# Shaping a minibinder against a DUF1349 protein

The target was a DUF1349 domain-containing protein from Gemmatimonas aurantiaca: MTTFTDQFESTNGAPIQYDGRELHAKLVLAAANGDTIALRFLRSADRPVQGIGITCEHCEIRVAGTMAKSIGLWTDTAPKAVTLEVVKAKTGARVIFFNQWRDEKYGSTMYRLNNAAMELVPQPDGSILARCSDGFGEPDFNDLVFQLTHREPGREYLGSRDYP

The starting binder had 80 residues: MIVRRRDTDDGFILELVDDDGDIMTIEFFDDRDEYIVTFDGQELRMDKVGVKMYLSIFGITYDELMSAVENSSADEIEIN

The predicted pose of the binder on its target:
């Protein structure tokens, strides 16, 4: 049986098709210095614990006064709504979002394994909804649902794409 | 960029240091297609597609990195 990991590997990270859905490995947001992004947890499974990994290309983010190039926000500890500020952005800056989960046996943070994937649903108001399956068990796109709202109208949301 | 390699019992680890001094590590395993990546205080287990995403942060492809490592016998490699 072919997992989403196997399918994403065959497409080199490009979007895949599953049951009428287009699935992505990550969500990419083009960013500029001073941009703010609102992030809201809408739904999550209780077990395993779900989270959002955030990593930056050519920029950093500030969250609650802390600057980082990589951060994890977890459903059991993070506020339901979080504001991210893009700082130190250079040409081509991007902020990358992906679902992650905590392995119950060892407590490891897991990303992109097995049946992990994201369905990205643009909203009429310019926000984007991410419906995510973790890699534990069968696909379930209610494992984590979160929403991103970019405060600058017209900023492009990009899904997964092939890496050179 | 500087890449340092060290062997483990069941694979190897590459430490990447970019020109700004940021550090990423990638652990490879001989017997499975699973990787452990550390960057900026976060540690994640992931597949190769995830590794490619992290490598793009440092502006290098998976194939470029592995080619440089394979073409050198040194434990420390400079990549431009």
């Amino acid at each position: 049986m072919t997992t989403f990991t196997d399918q994403f590997e065959s497409t080199n990270g490009a979007p895949i098709q599953y049951d009428g859905r287009e699935l992505h490995a990550k969500l990419v947001l083009a960013a500029a210095n001073g941009d703010t992004i609102a992030l809201r947890f809408l739904r999550s499974a209780d077990r395993p614990v779900q989270g959002i990994g955030i990593t930056c290309e050519h920029c950093e983010i500030r969250v609650a006064g802390t600057m980082a190039k990589s951060i994890g926000l977890w459903t059991d500890t993070a506020p339901k709504a979080v504001t991210l500020e893009v700082v130190k952005a250079k040409t081509g800056a991007r902020v990358i979002f992906f679902n992650q989960w905590r392995d119950e046996k060892y407590g490891s943070t897991m990303y992109r394994l097995n049946n992990a994937a994201m369905e990205l649903v643009p909203q009429p108001d310019g926000s984007i909804l991410a419906r995510c399956s973790d890699g534990f068990g069968e696909p379930d796109f209610n494992d984590l649902v979160f929403q991103l709202t970019h405060r600058e109208p017209g900023r492009e949301y990009l899904g997964s794409r092939d890496y050179p | 960029m500087i890449v340092r390699r060290r062997d483990t019992d069941d694979g190897f680890i590459l430490e990447l240091v970019d020109d700004d001094g940021d550090i990423m590590t990638i652990e490879f395993f001989d017997d499975r297609d699973e990787y452990i990546v550390t960057f900026d205080g976060q540690e994640l287990r992931m597949d190769k597609v995830g590794v490619k995403m992290y490598l793009s942060i440092f502006g290098i492809t998976y194939d470029e990195l592995m080619s440089a490592v394979e073409n050198s016998s040194a434990d420390e490699i400079e990549i431009n």

The binder's fifth strand ran alongside target T109 to Y111. Its first helix lay against a partly hydrophobic surface including target I96, F98 and Y111, while nearby loops and strands reached target K69, S70 and R112.

All structures and outcomes here are a model's predictions, plausible but never measured. Each step altered the best design so far, called the template. Target residues are labelled as such, and all others are the binder's.

## The strands and their neighbours

Relative to the starting design, E34L, F39Y, Q42R and S67N strengthened the predicted association. R42 stayed against target S70 and I71, as Q42 had, and added hydrogen bonds to the target's I71 backbone and Q100. Arginine's reach may have helped, as may the greasier L34 beside target L113. Y39 kept its predecessor's neighbours, and N67 made no lasting contact. All four substitutions entered the template.

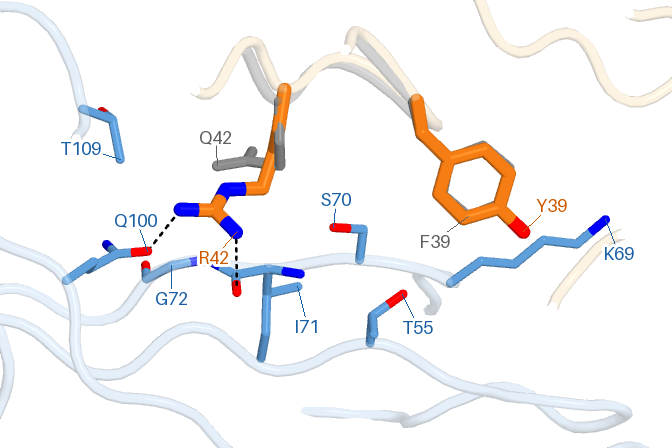
Q42R and F39Y near target K69, S70, I71 and Q100, with old side chains gray, new ones orange and target residues blue. Here and below, any dashes link polar atoms that lie close in one sampled model; only those that persist from model to model count as bonds in the text.

Introducing D22E, D33E, M46Q and V49I had no real effect on modelled binding. E22 preserved the salt bridge to target K69, Q46 still rested on target Y111, and E33 only grazed the target. The larger I49 added target N12 and G13 to its contacts, but I57 left target T55. The template stayed.

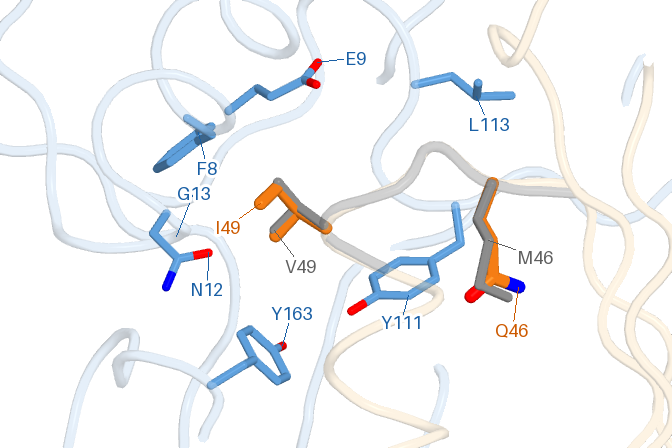
V49I and M46Q with target F8, E9, N12, G13 and Y111.

The variant with R42Y and Y54M was predicted to be neither stronger nor weaker, and was set aside. Y42 kept the hydrogen bond to target Q100, lost the one to target I71, and reached target G72. M54 exchanged the target's F98 and Y111 rings for its T55. The gains and losses may have cancelled.

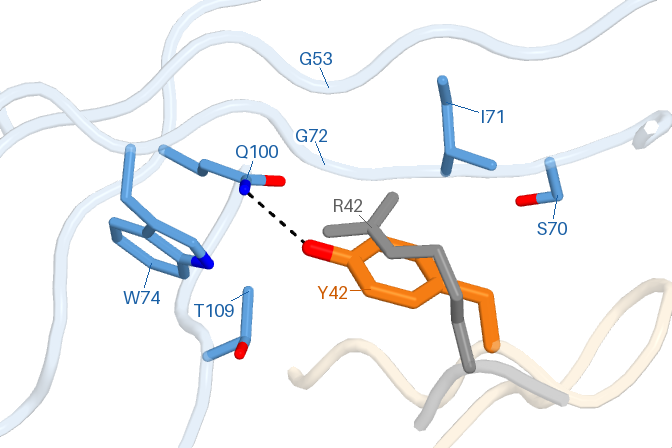
R42Y with target S70, I71, G72 and Q100.

Y39F, R45I, S56P and I57L looked like a wash in silico and were not kept. I45 lost arginine's hydrogen bond to target S108 but retained the backbone pairing with target T109 and Y111, which suggests the pairing mattered more. P56 gave up a hydrogen bond to target E57, while L57 gained contact with that residue and F39 with target T55.

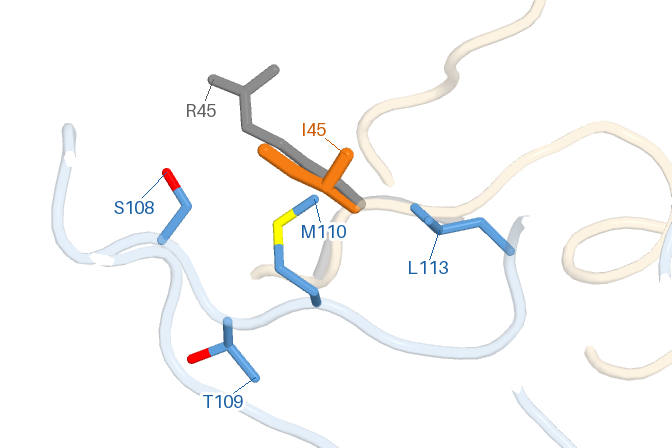
R45I with target S108, T109 and M110.

## The fifth strand and the helix that follows

Relative to the template, D33S, E43N, K48N and V49P greatly weakened the predicted association and were dropped. S33 removed a like-charge approach to target E9, but N48 lost a salt bridge to it, and P49 left target F8. N43 remained peripheral. Proline lacks a backbone NH and may have disturbed the helix, though its effect was not isolated.

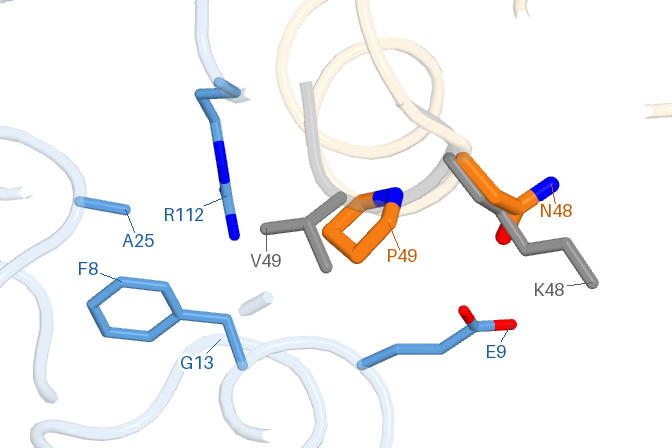
V49P and K48N with target F8, E9 and R112.

Introducing R42Y, E43R, L44M and M53R severely impaired modelled binding, so the template stood. R42Y had been tolerated in other company, M44 kept leucine's contacts, and R43 hardly met the target. R53 hydrogen-bonded to target T55 and Y111 but lost methionine's contact with target I96. Placing a charge in this greasy patch, near target K26, was a plausible cost.

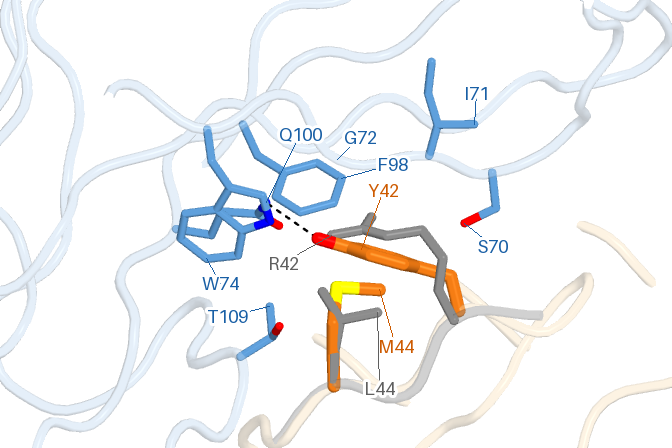
R42Y and L44M with target S70, I71, F98, Q100 and T109.

The variant with Y39D, R45Q, D47N and K48N was predicted to be a far weaker binder and was discarded. It could not be placed reliably, so its contacts were unknown. Neutralizing D47 and K48 removed the charges that had paired with target R112 and E9, and D39 removed a ring from beside target K69 and S70. Any of these could have contributed.

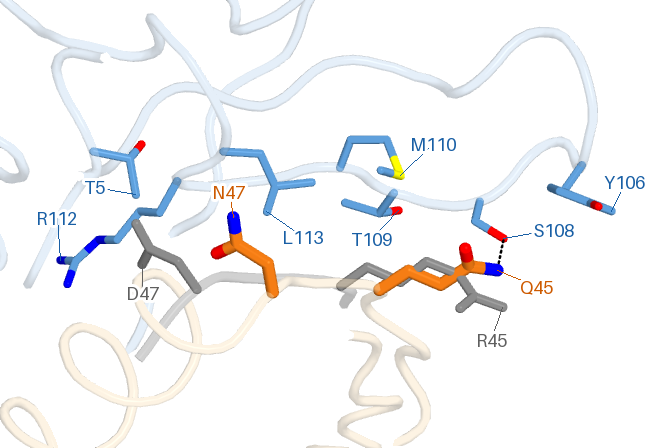
R45Q and D47N with target T5, S108, M110 and R112.

R42L, E43R, R45K and V49A looked like a large downgrade in silico and went no further. K45 reproduced arginine's contacts, and R43 stayed at the margin. L42, however, could not hydrogen-bond to target I71 or Q100, and the small A49 no longer reached target F8 or E9. The D47 bond to target T5 and the K48 salt bridge also vanished, suggesting a loosened helix entrance.

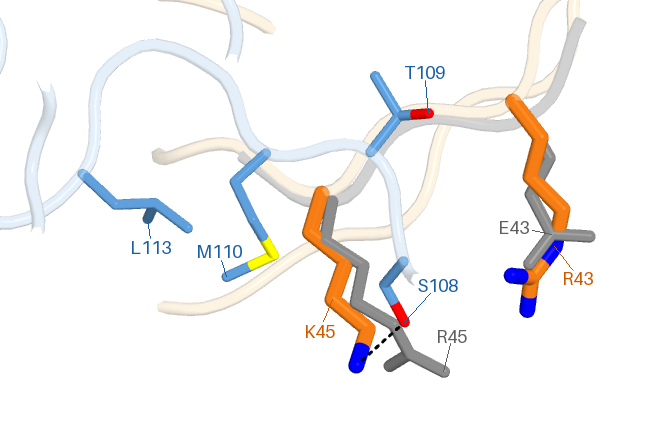
R45K and E43R with target S108, T109 and M110.

## The face of the first helix

G50Y and K52Y sharply weakened the predicted association, left the placement uncertain, and were not kept. G50 had sat just off target Y111 and R112, where there may have been no room for a ring. Y52 also replaced the lysine that had hydrogen-bonded to target N12.

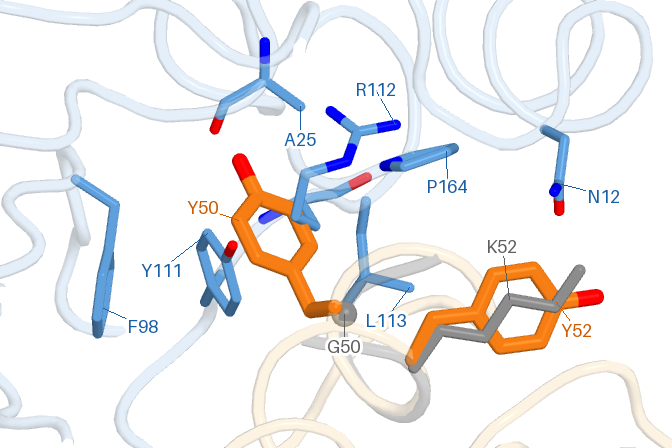
G50Y and K52Y laid onto the template's pose, with target N12, Y111 and R112.

Introducing Y54F and I57V improved modelled binding. F54 kept tyrosine's contacts with target F98 and Y111 while shedding a hydroxyl, which may have suited those aromatic surroundings. The smaller V57 moved from target T55 to target E57, and V49 gained target R112. Neither substitution was tested alone, and both joined the template.

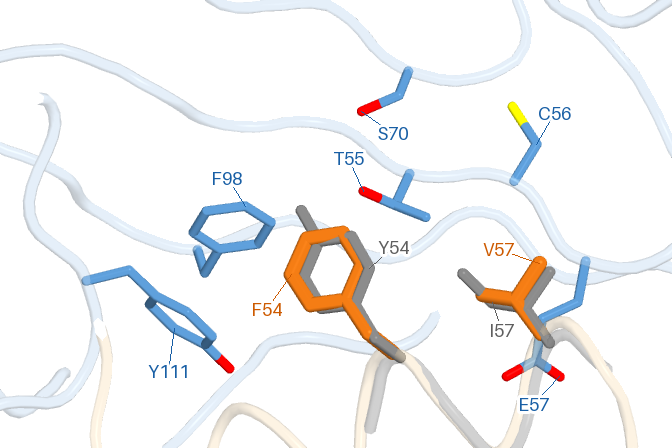
Y54F and I57V with target T55, E57, F98 and Y111.

## Along the strands and loops

The variant with D22E, R42K, E43D and M46F was predicted to bind much more weakly and was dropped, with no dependable structure to inspect. D22E had been tolerated earlier. Lysine may not have reproduced the R42 hydrogen bonds to target I71 and Q100, or the rigid F46 may have fitted poorly against target Y111.

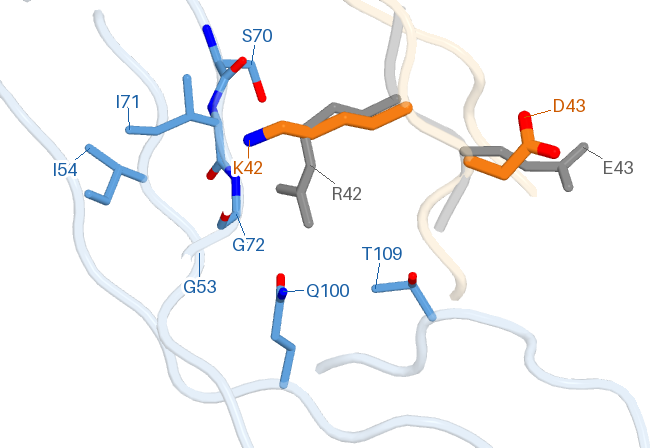
R42K and E43D laid onto the template's pose, with target S70, I71, Q100 and T109.

D40N, E43I, D47L and M53A looked like a severe downgrade in silico, with no settled binding position, and were discarded. L47 could not replace aspartate's bonds to target T5 and R112. A53 removed most of a side chain that had nestled against target I96, F98 and Y111, and N40 removed a charge beside target K69. Several anchors were probably lost together.

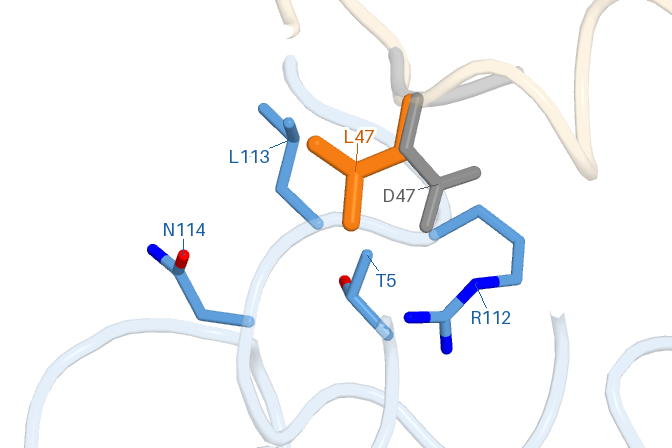
D47L laid onto the template's pose, with target T5 and R112.

L34V and K52D left the predicted association about the same and were not adopted. V34 still touched target L113, while D52 lost the hydrogen bond to target N12. That bond therefore seemed dispensable, making G50Y the likelier source of the earlier loss with K52Y.

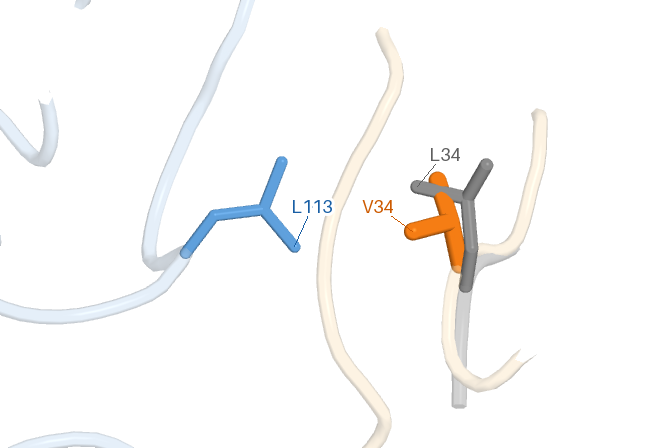
L34V beside target L113.

Introducing D33E, E43L, R45V and M46G badly impaired modelled binding, and the template was retained. No trustworthy complex emerged. Both D33E and a branched residue at 45 had been tolerated before. G46 removed the side chain resting on target Y111, and its flexibility may have unsettled the strand pairing.

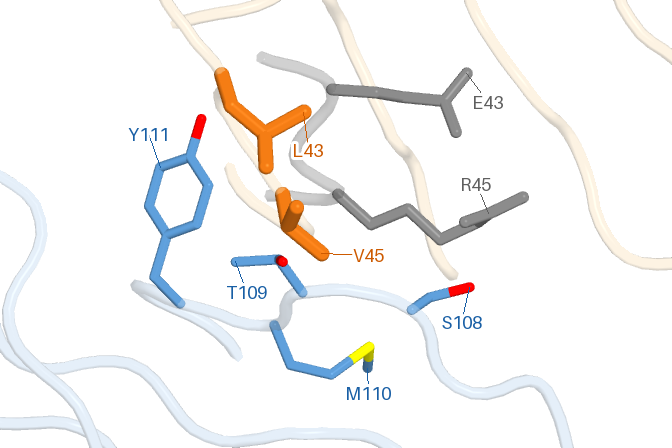
R45V and E43L with target S108, T109, M110 and Y111.

## A loop and the aromatic patch

The variant with D20Y and F54W was predicted to be the weaker binder and was not kept. Y20, like D20, only brushed target K90. W54 kept target F98 and Y111 and added target T55. Its bulk may have been awkward, but the contacts did not explain the loss.

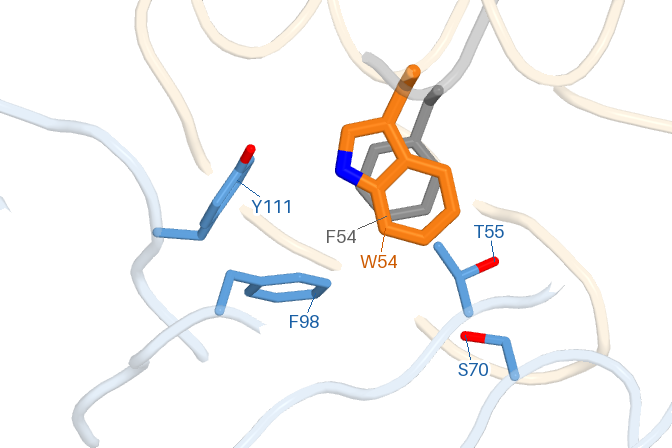
F54W with target T55, F98 and Y111.

## What the target asks of a binder

The best design carried E34L, F39Y, Q42R, S67N, Y54F and I57V. It had a confidently modelled interface and was predicted to bind better than the start.

Its sequence was: MIVRRRDTDDGFILELVDDDGDIMTIEFFDDRDLYIVTYDGRELRMDKVGVKMFLSVFGITYDELMNAVENSSADEIEIN

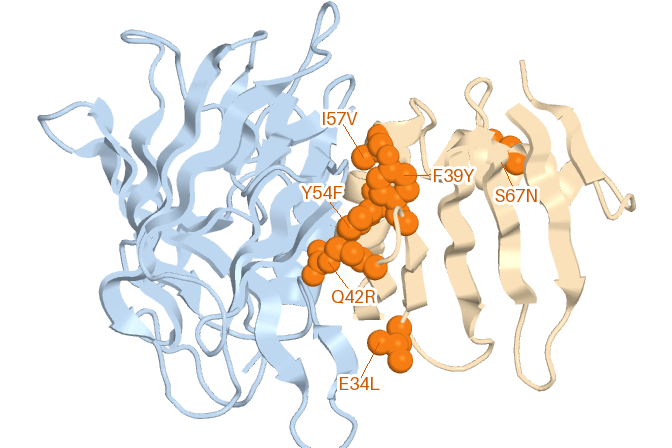
The whole final complex, with the target pale blue, the binder pale orange and side chains that differ from the start as orange spheres.

The predictions favored a fifth strand paired through its backbone at 45 with target T109 and Y111, and hydrophobic L44, M53 and F54 around target F98. They favored a long hydrogen-bonding side chain at 42 for target Q100, valine or isoleucine at 49 for target F8, and a ring at 39. Complementary charges bordered this core: acids at 22 and 47 facing target K69 and R112, with D40 bonding to the target's backbone.

They argued against bulk at 50, glycine at 46, proline or alanine at 49, a charged or tiny residue at 53, and losing the acid at 47. Every variant that replaced E43 also fared much worse, although its slight target contact offered no explanation. Because substitutions always came in groups, these preferences remain inferences.